# Designing a minibinder for a UBC core domain

An arginine projects from a helix of the target, a UBC core domain-containing protein from Percolomonas cosmopolitus, and meets the backbone of an 83-residue minibinder. Every structure and outcome here is a computed prediction, untested by experiment.

Target sequence: MSASIAEKRLLAERKKWRRDHPYGFYARPNKSNIFEWNVGIPGKDGTIWEGAEFPLLVKFPKEYPAKPPHVRFISQIRHPNIFDSGDICLDILKDKWSPSLSVAQVLLGIQSLLDNPNVYDPTDYQLAQMYQKNREEYNKIVKVYVQKNLRE

Starting binder: EEEEEEEEEEGSKSMERIGREQLDELLEDSDDGIPLSDFSEEEIEALIEVYLELLADDSVSEEEAERRILEKVRAFLERKRRQ

Backbone model:
């Protein structure tokens, strides 16, 4: 009996993560299901997201790494490219996915998205417009959600 | 809800297979060359549970995880010798 291609890749990703991963991030496979990982993404230092730690759920498809993982914020967040459900609109999770992308690279991409929203194809149009035209009010809104997600 | 429960059960069966495979490889590669067949299914299940808990633990290095697993193996072997 042998592990599937996806299972072998996920075990390799786990070993890679333990050897070296971005500071402040965590990634923990569910002990009952290697295809589900509980991950944490910190808000980047020097940005308005600083101080936050966001929990996310990563679900890998059986076709992984040929198909991208599904990644969703579990806690409350508001962002121009994140749905109310927590689902993320990001190109590397869709049409720019590459099987060569590591778990760490995906999570770093999501962290980068936080402070670099795509305001030209948003899921939250009002917030995207606010980012462009009233940055002070945008920052006040973001700080509410940073406060809800302060690192413990 | 029924579909989520079936996926969870299927995932648990997959993890048992993965754990058994990984334990077998670990024991085969150990200095003692201990075969997994030396252990009862109950003991193997206990070793798998230790492996899965360590797999989910983000604070443990690969070397430390291996050391803890092999420590549990040694404890089972000592218990068997007294029986």
């Amino acid at each position: 009996m042998s592990a599937s291609i996806a299972e072998k890749r996920l075990l390799a990703e786990r070993k890679k993560w333990r050897r070296d991963h971005p500071y402040g991030f965590y990634a923990r496979p569910n002990k009952s299901n290697i295809f589900e990982w509980n991950v944490g993404i910190p808000g980047k230092d020097g940005t308005i997201w600083e101080g936050a730690e966001f929990p996310l759920l990563v679900k890998f498809p059986k076709e992984y790494p040929a198909k991208p993982p599904h990644v969703r914020f579990i806690s409350q967040i508001r962002h121009p490219n994140i749905f109310d459900s927590g689902d993320i609109c990001l190109d590397i999770l869709k049409d720019k996915w590459s099987p060569s992308l590591s778990v760490a690279q995906v999570l770093l991409g999501i962290q980068s998205l936080l402070d670099n929203p795509n305001v030209y194809d948003p899921t939250d149009y009002q917030l995207a417009q606010m980012y462009q035209k009233n940055r002070e009010e945008y920052n006040k809104i973001v700080k509410v959600y940073v406060q809800k997600n302060l690192r413990e | 809800e029924e579909e989520e429960e079936e996926e969870e059960e299927e995932g648990s069966k997959s993890m048992e297979r993965i754990g058994r495979e990984q334990l077998d490889e670990l024991l085969e590669d150990s200095d003692d060359g201990i075969p997994l067949s030396d252990f009862s299914e109950e003991e193997i299940e206990a070793l798998i549970e230790v492996y899965l808990e360590l797999l989910a633990d983000d604070s443990v290095s690969e070397e430390e995880a291996e050391r803890r697993i092999l420590e549990k193996v040694r404890a089972f072997l000592e218990r068997k010798r007294r029986q």

That arginine is target R18. The site also includes the target's N-terminus, the helix face from E7 to R19, a strand around R28 and the K31–I34 loop. Substitutions are always in the binder, and each variant is made from and compared with the parent, the best design so far.

## The target's charged helix

Is binding preserved in the E1S, S14D variant?

Prediction: Preserved and improved, so it becomes the parent. The contacts do not explain why. Binder position 1 makes no steady contact, D14 brings a like charge near target E7, and binder E49 loses its salt bridge to target K31.

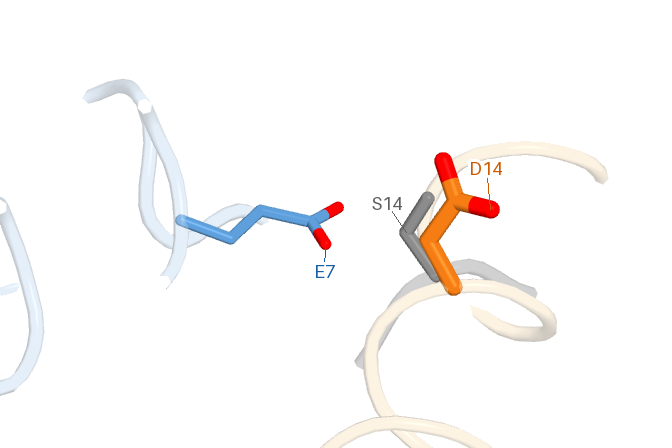
S14D beside target E7, with the old side chain gray, the new one orange and target residues blue. These views use one predicted model apiece and draw its polar contacts as dashes; the text counts only contacts that most of the models share.

Would you expect L54V with E62D to help engagement?

Prediction: No, it should hinder it severely. Binder position 54 keeps its backbone hydrogen bond to target R18. D62 touches R18 but loses glutamate's salt bridge there and its packing on target K15. That loss may matter, as may valine's poor fit in helices.

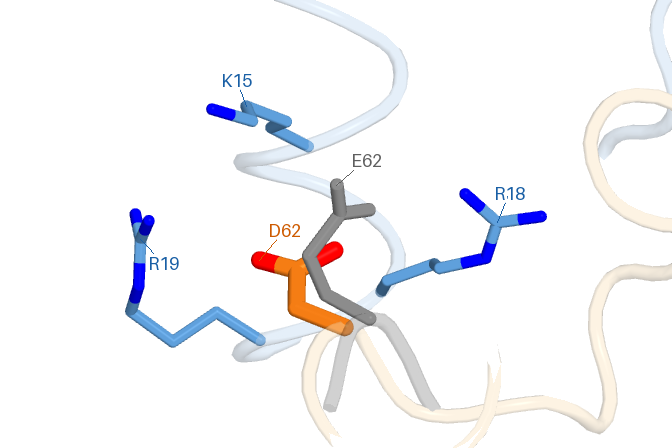
E62D with target K15, R18 and R19.

Does L55I with E63D undermine what the parent does well?

Prediction: Yes, it undermines it. Binder I55 keeps the backbone hydrogen bond to target R14, but its packing moves from R14 to target K31 and I34. Binder D58 switches its salt bridge from R14 to target R28. Position 63 has no steady contact, so a loosened hold on R14 is a plausible cause.

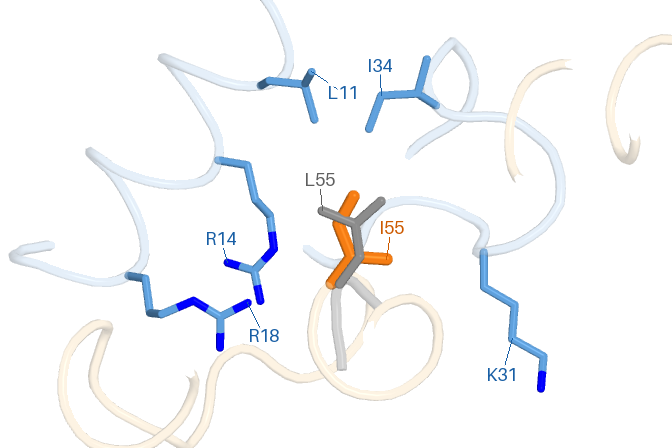
L55I with target L11, R14, R18, K31 and I34.

How does E62N affect the thermodynamic favourability of binding?

Prediction: It goes up, and N62 is carried forward. Asparagine gives up the salt bridge to target R18, but packs on target K15 and R18 and hydrogen-bonds to the K15 backbone. A well-placed neutral amide apparently outweighs charge pairing here.

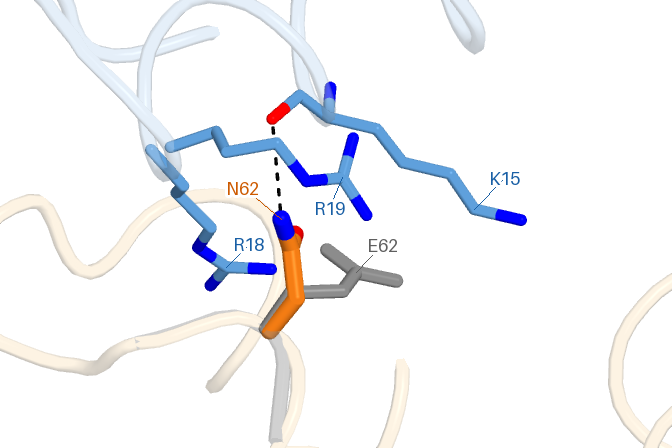
E62N with target K15, R18 and R19.

## The target's strand and loop

How does the M15L, D58Y variant fare against the parent?

Prediction: Far worse, with no reliable bound arrangement. In the parent, binder M15 lies along target K31–I34, while D58 pairs with target R14, hydrogen-bonds to W17 and rests on Y26 and R28. Losing either methionine's flexible reach or aspartate's charge could be responsible.

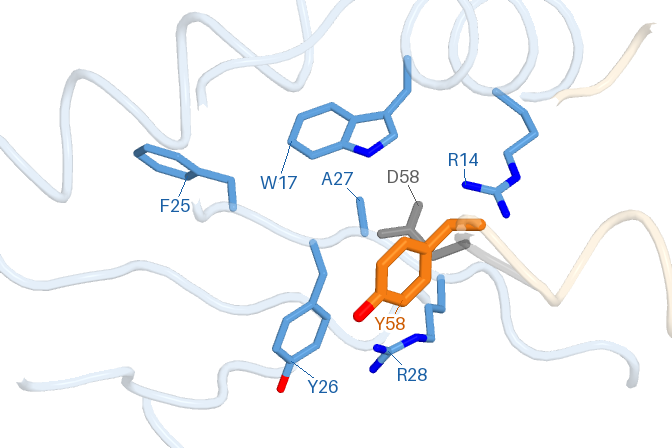
D58Y overlaid on the parent's pose, near target R14, W17, Y26 and R28.

Is binding preserved with M15S and E21V?

Prediction: No, it is greatly reduced. Binder S15 trades methionine's packing for hydrogen bonds to the backbone of target S32–I34. V21 touches target M1 and S2 but loses glutamate's hydrogen bond to the A3 backbone. Binder D58 also lets go of target W17 and Y26. New contacts, including a salt bridge from binder D14 to target K62, evidently fail to compensate.

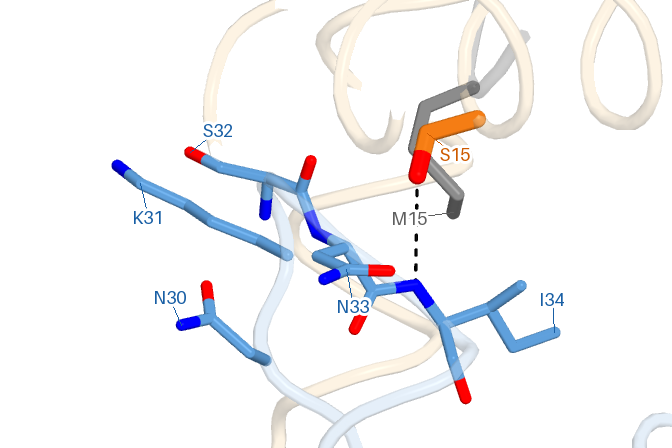
M15S with target N30 through I34.

Would you expect E3D, G11T and L54N together to help?

Prediction: Yes, they should, and all three enter the parent. Binder G11 only grazed target S32, whereas T11 hydrogen-bonds to its backbone and packs on target N33. Position 3 stays clear of the target, and N54 keeps the backbone bond to target R18. Threonine offers the most visible explanation, though its effect is not isolated.

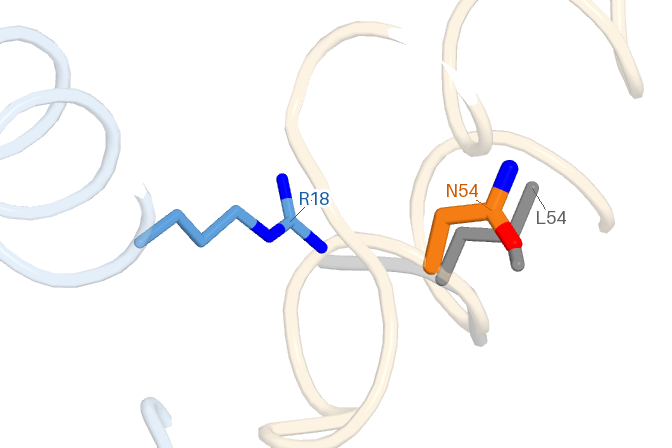
L54N beside target R18.

## Around target L11 and I34

Does Q22I with L52W undermine the parent's binding?

Prediction: No, it keeps pace, and the parent stays. Binder I22 packs on target L11 as glutamine did. W52 covers target L11, K31 and I34, where leucine only brushed K31. Losses may offset this: binder I18 leaves target L11, T11 its bond to target S32, and M15 its contact with K31.

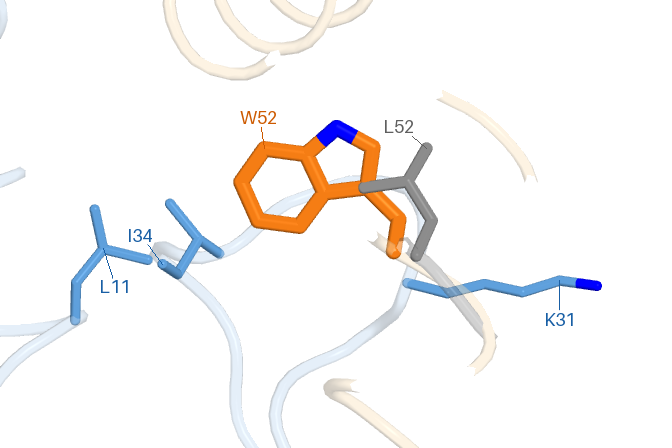
L52W with target L11, K31 and I34.

How does I18L affect the favourability of binding?

Prediction: It is essentially unaffected, so the substitution is not adopted. Leucine keeps isoleucine's packing on target E7 and L11 and adds I34, while binder T11 and M15 lose the same loop contacts as in the previous variant. Either hydrophobic shape seems to fit.

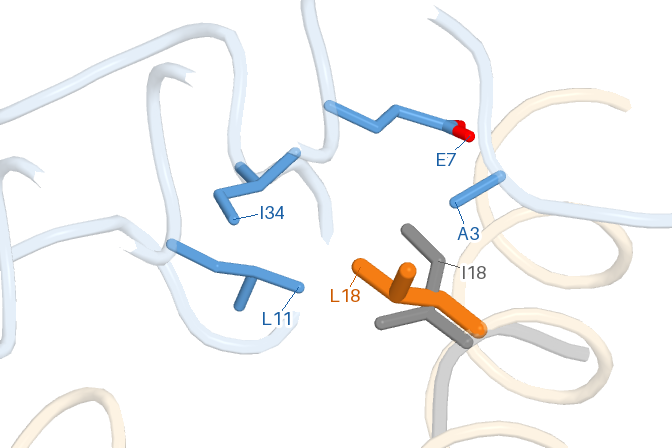
I18L with target A3, E7, L11 and I34.

## The target's N-terminus and basic residues

How does the R17N, Q22M, L55K variant fare?

Prediction: Far worse, and its placement on the target is uncertain. Binder R17 had packed on target M1 and paired with E7, which neutral asparagine cannot do through charge. Binder Q22 had touched target L11, and L55 had packed on target R14 and P29. Lysine beside that arginine may add repulsion.

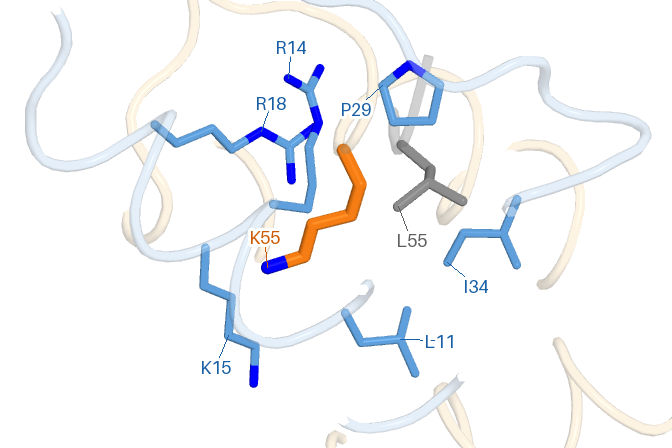
L55K overlaid on the parent's pose, near target L11, R14, R18 and P29.

Is binding preserved with E21A, E53K and V60A?

Prediction: No, it falls sharply. None of the new residues holds a steady contact. Binder position 21 loses target S2 and A3, position 60 loses its backbone bond to target R18, and position 53 stops grazing target K31. The interface seems to loosen at both ends.

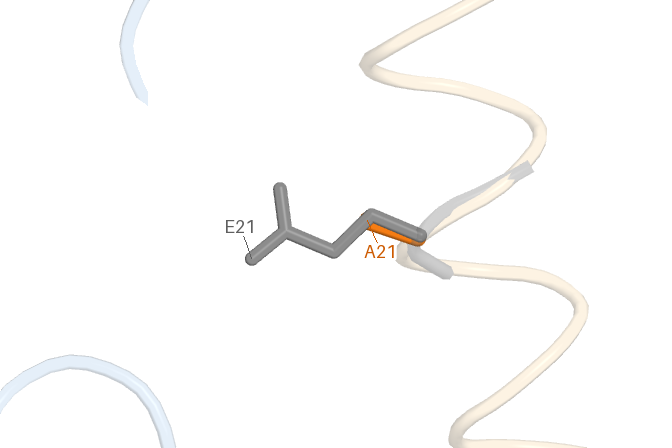
E21A, with the parent overlaid on the variant's pose and no target residue near enough to draw.

Would you expect E49L with D58E to help?

Prediction: No, it should hinder engagement greatly. Binder L49 cannot form the salt bridge to target K31 that E49 has regained in this parent. The longer E58 moves its salt bridge from target R28 to R14, packs on Y26 and R28, and hydrogen-bonds to the A27 backbone. These contacts do not readily explain so large a drop.

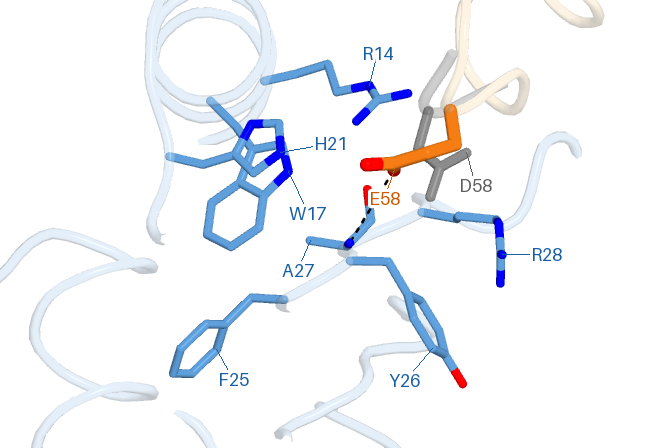
D58E with target R14, W17, Y26, A27 and R28.

## Where the binder's helices meet the target

Does I18H undermine the parent's binding?

Prediction: Yes, severely. Histidine still touches target L11 but leaves E7, and binder T11 and M15 lose loop contacts. Those loop losses also accompany the tolerated I18L, so the likelier problem is a polar ring in a spot suited to aliphatic side chains.

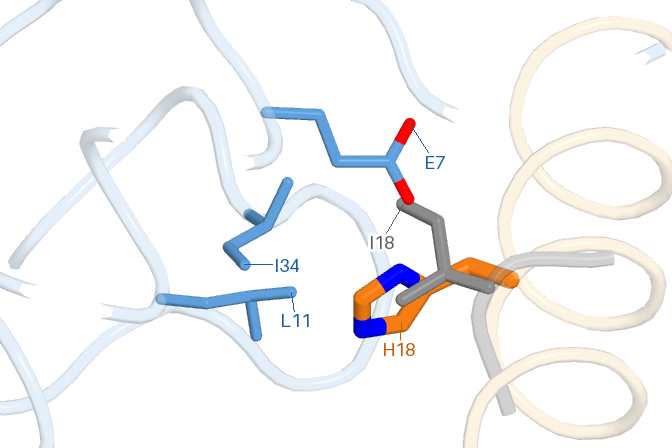
I18H with target E7, L11 and I34.

How do M15R, R17K and E53W affect the favourability of binding?

Prediction: It drops steeply, leaving no dependable pose. Arginine puts a charge where binder M15 packed beside target K31. Lysine keeps binder R17's charge but may not reach target E7 as well, and tryptophan adds bulk where E53 skimmed K31. Their effects cannot be separated.

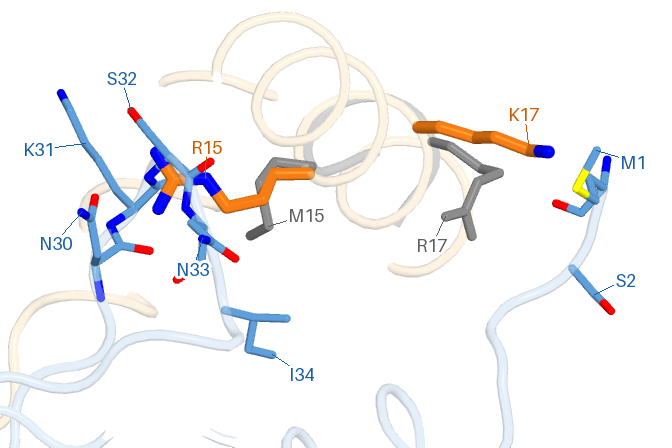
M15R and R17K overlaid on the parent's pose, near target M1, S2 and N30 through I34.

How does the I18N, N62Q variant fare?

Prediction: Far worse, with no convincing bound structure. Binder N18 puts a polar group where isoleucine packed on target E7 and L11, echoing I18H. Glutamine's extra length may also displace the amide that binder N62 offered to the target K15 backbone.

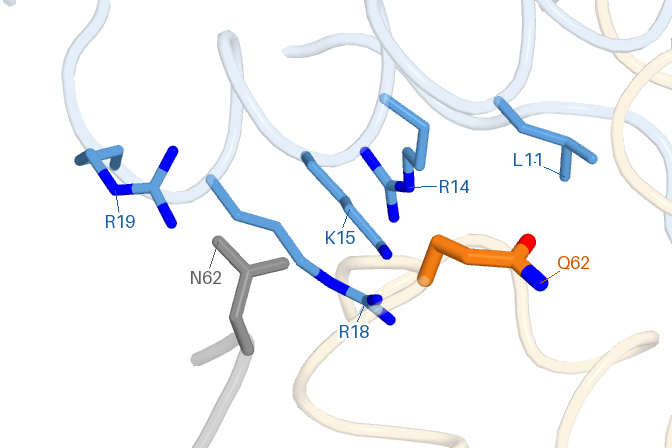
N62Q overlaid on the parent's pose, near target R14, K15, R18 and R19.

Is binding preserved with L27M, L52F and N54E?

Prediction: Yes, essentially preserved, and the parent stays. Binder F52 gains packing on target K31 and I34, E54 retains the backbone bond to target R18, and position 27 remains outside the interface. Binder I18 loses target L11, and T11 and M15 lose loop contacts, perhaps cancelling the gain.

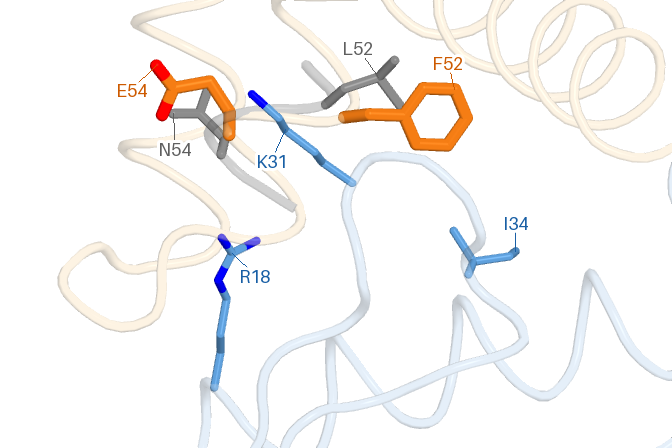
L52F and N54E with target R18, K31 and I34.

Would you expect M15E with N54I to help?

Prediction: No, it should hinder engagement badly, and no clear pose emerges. Glutamate places a charge where binder M15 packed along target K31–I34. Isoleucine, β-branched like valine, might distort the helix end where binder N54 presents its backbone to target R18.

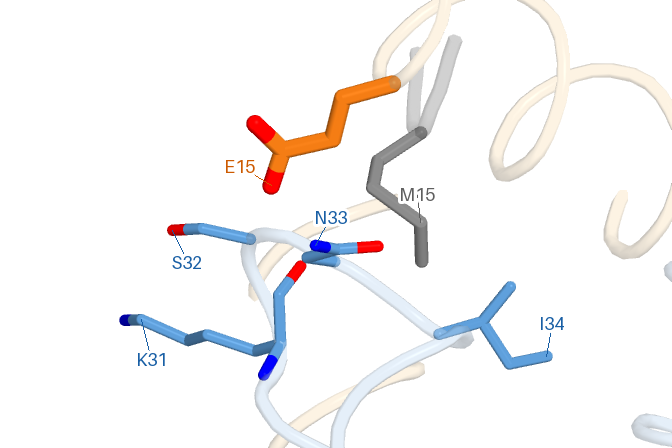
M15E overlaid on the parent's pose, near target K31 through I34.

Does I18L with N62D undermine the parent's binding?

Prediction: Yes, it does. Binder L18 again adds target I34. D62 forms a salt bridge with target R18 but loses asparagine's packing and hydrogen bond at target K15. Since I18L alone is neutral, this points to N62D, and suggests that holding K15 matters more than pairing with R18.

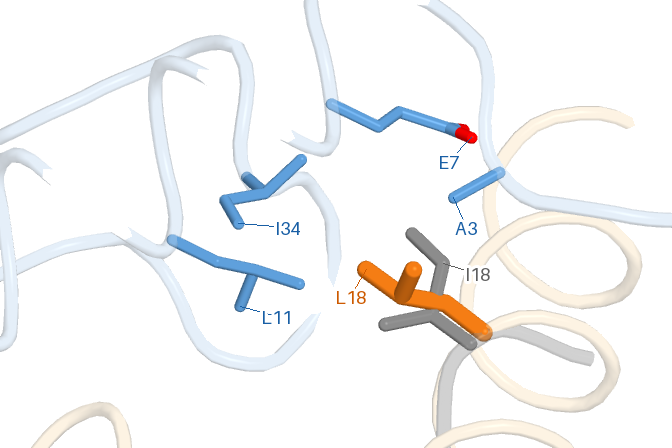
I18L with target A3, E7, L11 and I34.

How do I18L and L52F together affect the favourability of binding?

Prediction: It goes up, and both are kept. Binder L18 adds target I34 to its contacts with E7 and L11, while F52 packs on target K31 and I34. Binder L55 shifts from target P29 to L11, and R17 gains a bond to the target S2 backbone, although T11 and M15 again lose loop contacts. As I18L alone is neutral, F52 appears to tip the balance, perhaps by enclosing I34 together with L18.

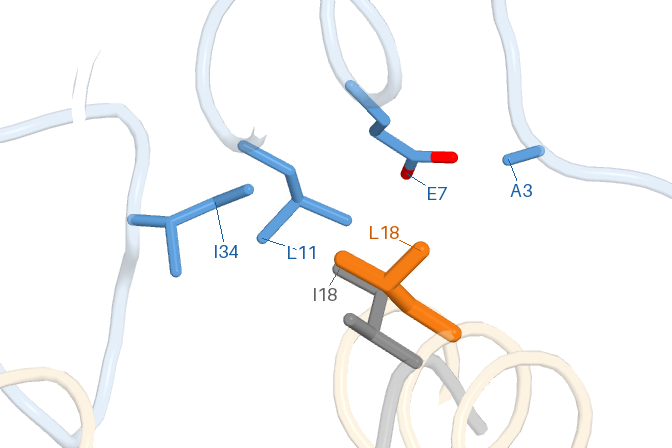
I18L with target A3, E7, L11 and I34.

## What this target wants

That last variant is the best overall, with a confidently modelled interface and predicted binding far better than at the start. It carries E1S, E3D, G11T, S14D, I18L, L52F, L54N and E62N.

Final binder: SEDEEEEEEETSKDMERLGREQLDELLEDSDDGIPLSDFSEEEIEALIEVYFENLADDSVSNEEAERRILEKVRAFLERKRRQ

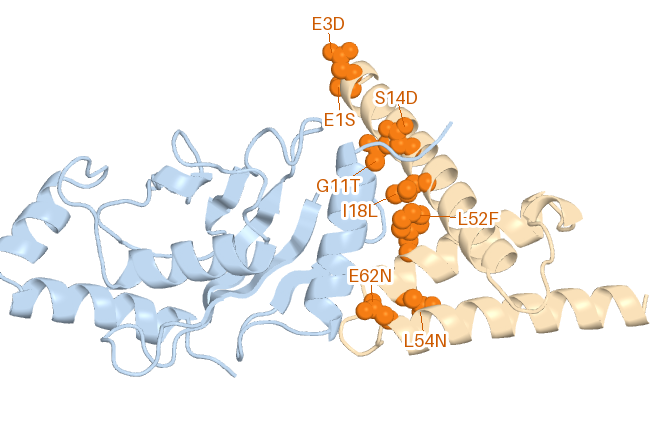
The final complex, with the target pale blue, the binder pale orange and side chains that differ from the start as orange spheres.

The predictions favor a hydrophobic centre over target L11 and I34, built from binder leucine or isoleucine at 18, leucine at 55 and phenylalanine at 52, best paired with L18. Along the target loop they favor binder M15, with T11 nearby. Every variant replacing M15 does far worse, though each also carries other substitutions.

At the edges, they favor keeping binder R17 against target E7, E21 against the target's N-terminus, and D58 between target R14 and R28. Target R18 is held by the binder backbone at 54, 57 and 60, while a short neutral amide at binder 62 engages the target K15 backbone.

They argue against polar residues at binder 18, aspartate at 62 and, less certainly, β-branched residues at 54 or 55. Around this arginine-rich site, shape and backbone hydrogen bonds appear to count for more than simply adding opposite charge.